# Tuning a nanobody against a fumarylacetoacetase-like protein

The target is a fumarylacetoacetase-like C-terminal domain-containing protein from a Marinimicrobia bacterium, and the binder is a 115-residue nanobody. All structures and binding effects described here are computed, not measured.

Target sequence: MNIFCVGQNYAKHAKELGNEVPKDPIFFQKASSCLSTSDVIKIPRGREIHYELELVMIFGKIGKSIPKSEALNHISHWCLGLDLTDRERQNKRREKGLPWFDAKSFPGAAVITDRETVDWQKLEQDLWLTINGVEVQRGNASNMVFDISTLISVLSEIVTFQDGDFLFTGTPSGVGPLHDGDELMLGLGDETKGSLHVTSS

Starting nanobody: QVQLVESGGGLVQAGGSLRLSCAASGFDFSSSSMYWYRQAPGKEREWVAAIFRARDRTEYADSVKGRFTISRDNAKNTVYLQMNSLKPEDTAVYYCYVPRGQRYWGQGTQVTVSA

Here is the predicted structure of the unmutated complex.
């Protein structure tokens, strides 16, 4: 399966990193071996790893050249995820116009919560993240620069989506570093969807 | 005010067992995840086990998996660590931990495993 990701898909997040809001979707990929369903996040020593809370779409069928009007029909499930990022490496790569692969791909870099059957009305609610009981991110899919249908349609002109592929749809503002001992809680609306503990490895 | 008080440490022969307790107060225990850490002499404090809020999901460090069991009793606001098949390398001060706005640690309980 593939793990597709979108960079800077929330205007406030692009601005907090000192970047312009993109005119076209910025896609990248994490290696499939980065996927983690563990309740424990192991961060590598010596690297500054940042959290990025994201709404994650899960494909339920094969598709290529998908019209925007049909795009949501290809999604079977959703979850919340963390697009773990070595921020220092990402910045160095971006400054030189280089690929972000080694900033975005490492063991456990794609953390996901339990999947749920897609319910588009439910997904109109806020996604949120707390660390040690303090809210650090809150966002809403309506604030995406490129909506989910657009992301699917544009990316499907480049790749053939497969059953079980993931699409991380971008992160709202409030990103920051993870530290050993942190407790994360991820939620949508009034519901907590995941609880995670951070350790150093 | 958050308080964590560990007990049940002691001296034990390799292969033996101990059960640690951590009495907790000053927060909503039943809705909180609880954690055990340990610190061996001259080493950094390391995570041992977690029991996640109200769902009985547990996780363990690789070095203790299969030997240690974390559990909780919400009626007593207490988290436990059952330590079986103890090894000399398990010798450490064991700490109960909860992050609630800031990081709260108990005073610790010493576990010493003799060869």

Residues are numbered sequentially along each chain, without an antibody scheme.

The starting design lies across strands and loops near the target's C-terminus. The binder's Tyr35, Tyr37, Trp47 and Phe52 gather around the target's His197. From CDR3, Tyr97, Pro99, Gly101 and Arg103 meet the target's Asn132 and its stretch from Asp180 to Glu183. The binder's Arg57, Asp62 and Glu44 form salt bridges with the target's Asp39, Lys42 and Arg45, respectively.

Each step makes one replacement in the current lead, the best design so far, and is compared with it.

## Step 1: Ser33→Asp

According to the prediction, the Ser33→Asp variant binds the target far worse than the current lead. Ser33, in CDR1, only grazes the target's Glu183 and Ser195, and with aspartate there the complex cannot be modelled reliably. A negative charge beside Glu183 may be repelled, and the site may also have little room for a larger side chain.

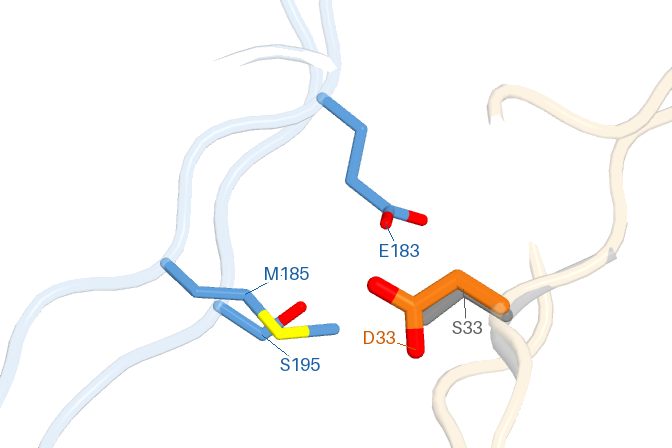
Ser33→Asp laid onto the earlier pose near the target's Glu183, Met185 and Ser195, with the old side chain gray, the new one orange and target residues blue. In every panel, a dashed line is a polar contact in that particular model; the text goes by what most predictions agree on, which may be fewer bonds.

## Step 2: Arg103→Ser

The binder bearing Arg103→Ser is predicted to hold the target much less well than the current lead. Arg103, in CDR3, hydrogen-bonds to the backbone of the target's Asp180, rests against Gly181 and forms a salt bridge with Asp182. The variant has no dependable pose, but serine is uncharged and probably too short to take over these roles.

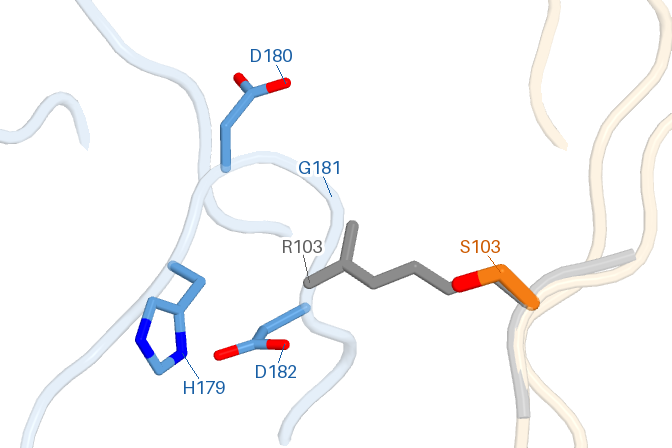
Arg103→Ser laid onto the earlier pose, beside target residues His179 to Asp182.

## Step 3: Arg103→Lys

When introduced into this binder, Arg103→Lys impairs predicted binding. Lysine keeps the positive charge that suits the target's Asp182, but trades arginine's flat guanidinium group for a compact amine. Its placement is too uncertain to show which contacts survive, though the result suggests that charge alone is not enough.

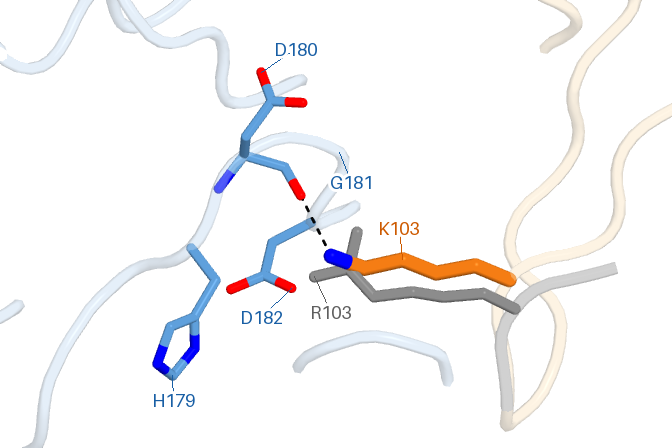
Arg103→Lys beside target residues His179 to Asp182.

## Step 4: Ser33→Phe

Relative to the current lead, Ser33→Phe makes the modelled interaction far weaker. A bulky ring takes the place of a small side chain that just brushes the target's Glu183 and Ser195, and no convincing pose emerges. Since both an acid and an aromatic fare badly here, limited space is a plausible shared cause. A light contact need not mean there is a cavity to fill.

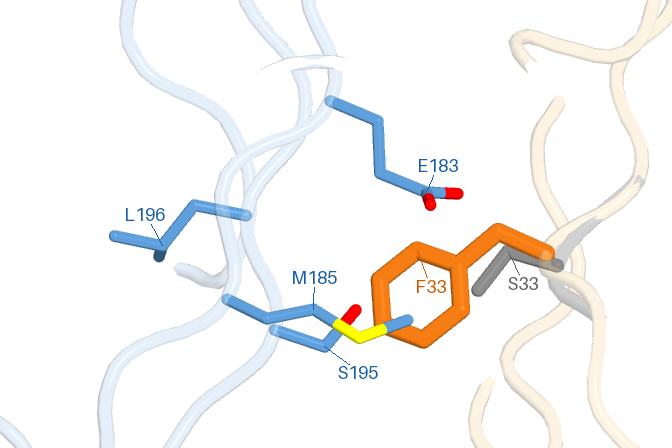
Ser33→Phe laid onto the earlier pose, near the target's Glu183, Met185, Ser195 and Leu196.

## Step 5: Ala54→Leu

The Ala54→Leu variant is predicted to bind better than the current lead. Ala54, in CDR2, has no lasting contact with the target, whereas leucine reaches the target's Gly194. Glycine has no side chain, so it leaves a stretch of strand backbone against which a nonpolar group can lie.

Two contacts appear elsewhere: the binder's Arg55 forms a salt bridge with the target's Asp114, and the binder's Tyr97 settles against the target's His197. The gain may therefore reflect better overall seating as well as the leucine's own contact. This variant becomes the current lead.

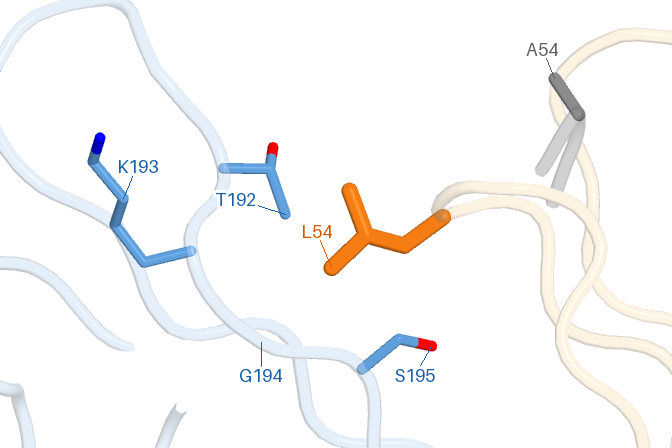
Ala54→Leu beside target residues Thr192 to Ser195, with the old binder laid onto the new pose.

## Step 6: Gly101→Phe

With Gly101→Phe, the binder is expected to stick to the target less well than the current lead. Gly101, in CDR3, makes a backbone-to-backbone hydrogen bond with the target's Asn132. Phenylalanine loses that bond and only skims Asn132, and the binder's Pro99 loses its contact with the same residue.

A new hydrogen bond from the binder's Glu59 to the backbone of the target's Asp39 does not appear to compensate. Glycine probably allows a close approach or a loop shape that a large side chain prevents.

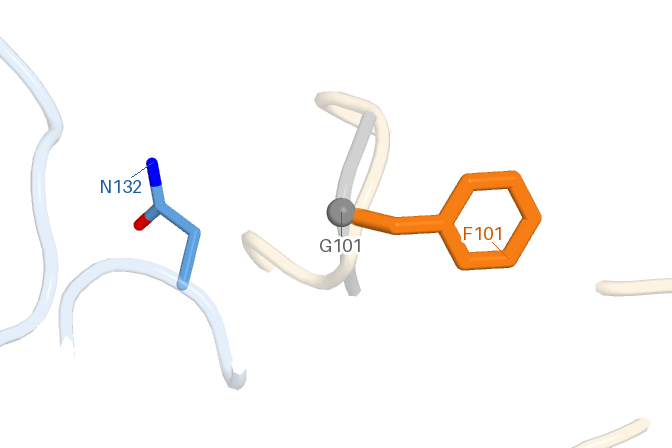
Gly101→Phe next to the target's Asn132.

## Step 7: Phe52→Leu

Introducing Phe52→Leu severely impairs predicted binding. The ring of Phe52, in CDR2, lies against the target's Asp39, Ser195, Leu196 and His197. Leucine keeps only the Asp39 contact, and the binder's Tyr97 also comes away from His197. Although leucine is hydrophobic, its smaller, branched side chain seems unable to cover the strand as a flat ring does.

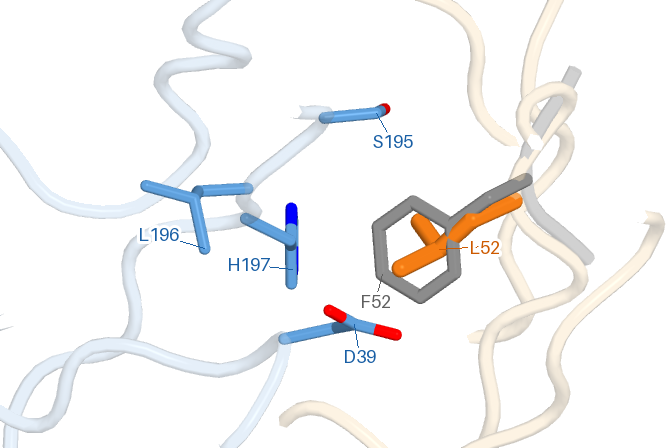
Phe52→Leu among the target's Asp39, Ser195, Leu196 and His197.

## Step 8: Phe52→His

Compared with the current lead, Phe52→His leaves the computed interaction much weaker. Histidine offers a ring to the same patch, between the target's Asp39 and His197, but a smaller and more polar one, and the resulting pose is uncertain. Taken with the leucine result, this suggests that the site needs a side chain that is at once broad, flat and nonpolar.

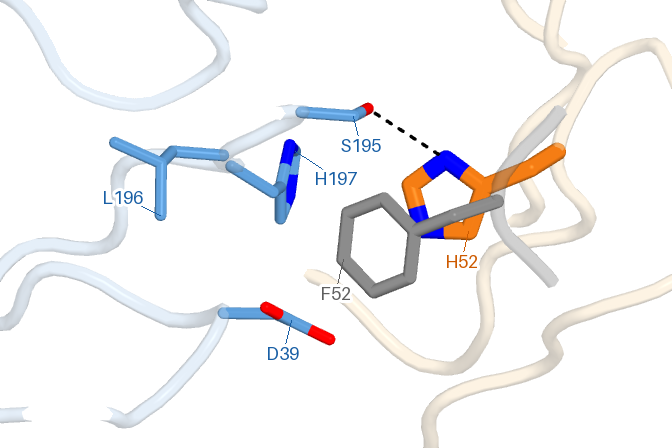
Phe52→His among the target's Asp39, Ser195, Leu196 and His197.

## Step 9: Glu59→Ser

According to the prediction, the Glu59→Ser variant binds far worse than the current lead. Glu59, in CDR2, lies against the target's Val40 and close to the like-charged Asp39. Serine would remove that apparent repulsion, yet the variant has no reliable pose.

The contacts do not fully explain so large a loss. The longer side chain may matter for covering Val40 or for supporting nearby binder residues.

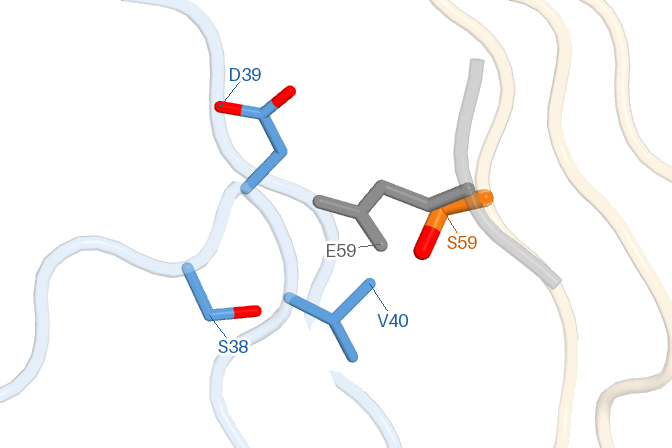
Glu59→Ser beside the target's Ser38, Asp39 and Val40.

## Step 10: Arg55→Lys

The binder bearing Arg55→Lys is predicted to stick to the target better than the current lead. Both side chains form a salt bridge from CDR2 to the target's Asp114, so the contacts do not account for the gain. Lysine's slimmer tip may simply fit more easily. The replacement is carried forward with Ala54→Leu, and the double variant is now the current lead.

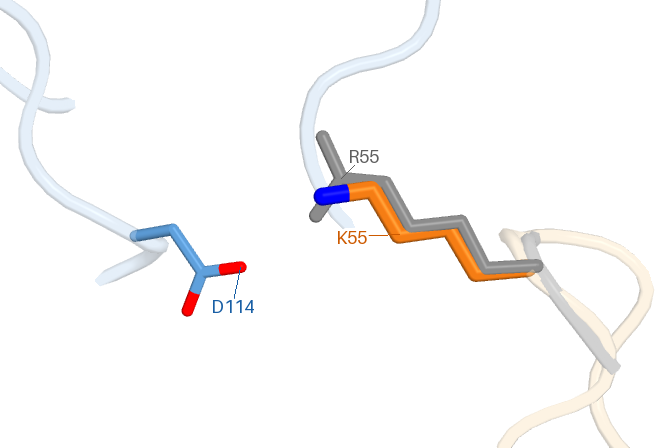
Arg55→Lys next to the target's Asp114.

## Step 11: Arg103→Gly

When introduced into this binder, Arg103→Gly greatly impairs predicted binding. Glycine removes the whole side chain that engages the target's Asp180, Gly181 and Asp182, and the complex no longer takes up a trustworthy pose. The changes in CDR2 do not seem to have made this CDR3 anchor dispensable.

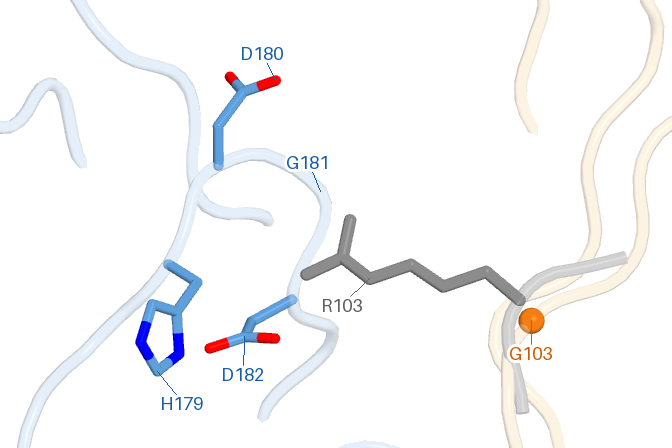
Arg103→Gly laid onto the earlier pose, beside target residues His179 to Asp182.

## Step 12: Arg103→Lys

Relative to the current lead, which now carries Leu54 and Lys55, Arg103→Lys makes the predicted interaction weaker. This time the contacts can be read. Lysine keeps the hydrogen bond to the backbone of the target's Asp180 and the salt bridge with Asp182, but no longer rests against Gly181.

Arginine's advantage may thus lie in its flat end covering that glycine. The same exchange that helps at binder position 55 hurts here, so even a conservative replacement depends on its surroundings.

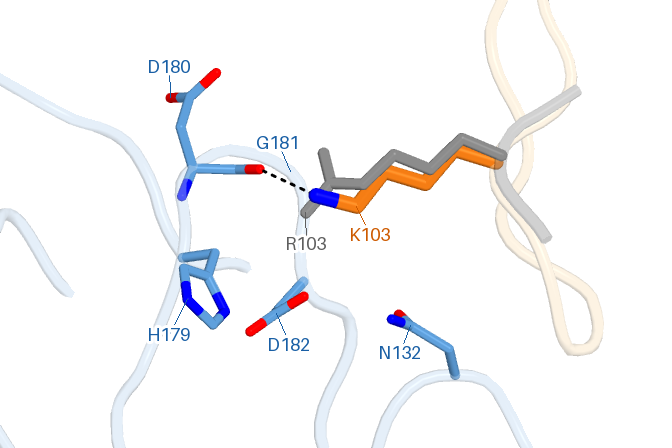
Arg103→Lys near the target's Asn132 and His179 to Asp182.

## Step 13: Arg103→Ser

The Arg103→Ser variant is predicted to bind far worse than the current lead, as it did in the starting design. Again no pose can be assigned with confidence. A short hydroxyl side chain presumably cannot span the gap to the target's Asp180 and Asp182.

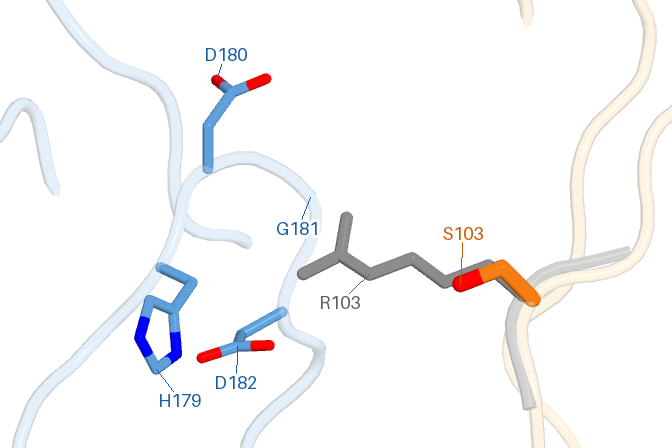
Arg103→Ser laid onto the earlier design's pose, near target residues His179 to Asp182.

## Step 14: Arg103→Asn

Bearing Arg103→Asn, the binder is expected to hold the target much less well than the current lead. Asparagine's amide can donate hydrogen bonds, but it has neither arginine's reach nor a charge to pair with the target's Asp182. The pose is unresolved, and polarity alone appears insufficient for this acidic loop.

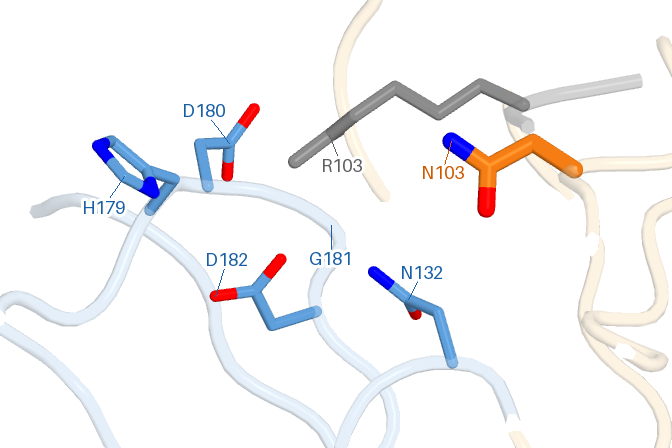
Arg103→Asn near the target's Asn132 and His179 to Asp182.

## Step 15: Arg103→Thr

In this binder, Arg103→Thr sharply reduces predicted binding. Threonine is short, branched and neutral, and it too gives no dependable pose against the target's Asp180 to Asp182. Every short, uncharged residue tried here causes a large loss, while lysine costs less. That ordering suggests that length and positive charge together do much of the work.

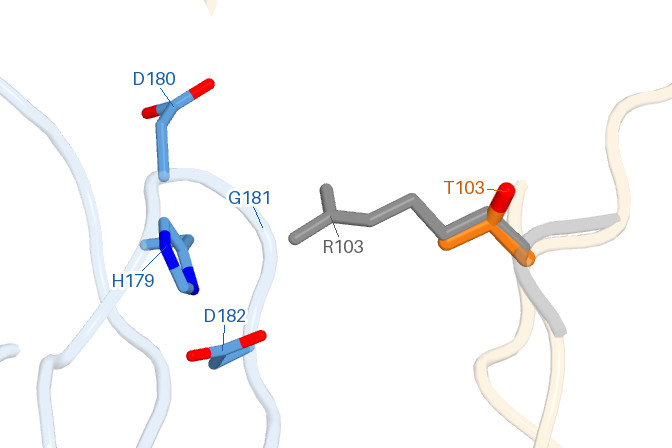
Arg103→Thr laid onto the earlier pose, beside target residues His179 to Asp182.

## Step 16: Tyr35→Gly

Relative to the current lead, Tyr35→Gly makes the modelled interaction far weaker. Tyr35, in CDR1, hydrogen-bonds to the target's Glu183 and lies against both Glu183 and His197. Glycine probably leaves a hole in the middle of the interface, and the variant cannot be placed reliably. Because the ring and hydroxyl go together, their separate contributions are unknown.

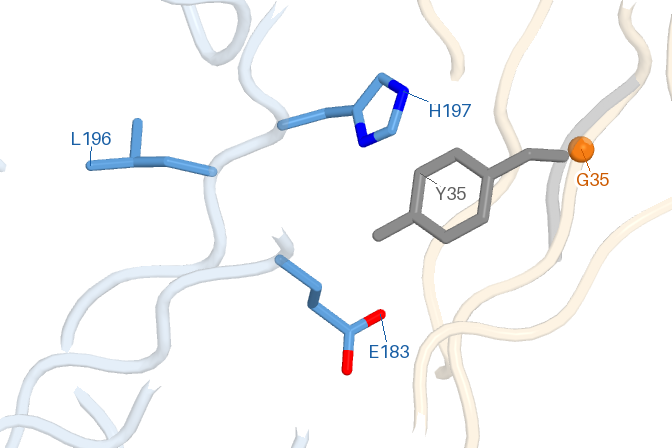
Tyr35→Gly laid onto the earlier pose, near the target's Glu183, Leu196 and His197.

## The resulting design

The best design carries Ala54→Leu/Arg55→Lys and is predicted to bind far better than the starting nanobody, although confidence in its modelled interface is only moderate.

Final sequence: QVQLVESGGGLVQAGGSLRLSCAASGFDFSSSSMYWYRQAPGKEREWVAAIFRLKDRTEYADSVKGRFTISRDNAKNTVYLQMNSLKPEDTAVYYCYVPRGQRYWGQGTQVTVSA

In this model, the binder's Leu54 lies along the target's strand from Thr192 to Ser195. The binder's Lys55 and Arg57 both pair with the target's Asp114, and Arg57 keeps its bridge to Asp39. The binder's Ser33 now hydrogen-bonds to the target's Ser195.

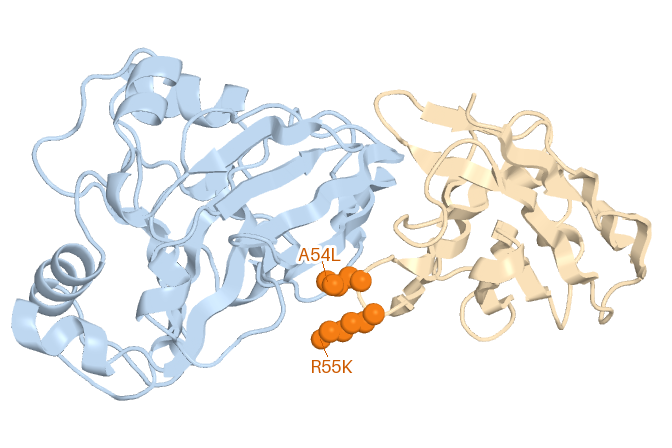
The whole final complex, with the target pale blue, the binder pale orange and the side chains that differ from the start as orange spheres.

## What this target wants from a binder

The predictions favor an aromatic core around the target's His197, with phenylalanine at binder position 52 and tyrosine at 35, which also reaches the target's Glu183. The binder's Tyr37, Trp47 and Tyr97 complete this core, though they are not varied here.

At the edges, they favor positive side chains facing the target's aspartates: arginine at binder position 103 for Asp180 to Asp182, and lysine at 55 for Asp114. Leucine at 54, lying over the target's Gly194, is preferred to alanine.

The predictions also favor keeping the binder's Ser33 and Gly101 small, and retaining its Glu59 despite the nearby like charge. The changes to avoid are an acid or a bulky ring at 33, a bulky ring at 101, smaller side chains at 35, 52 or 59, and above all short, neutral ones in place of Arg103.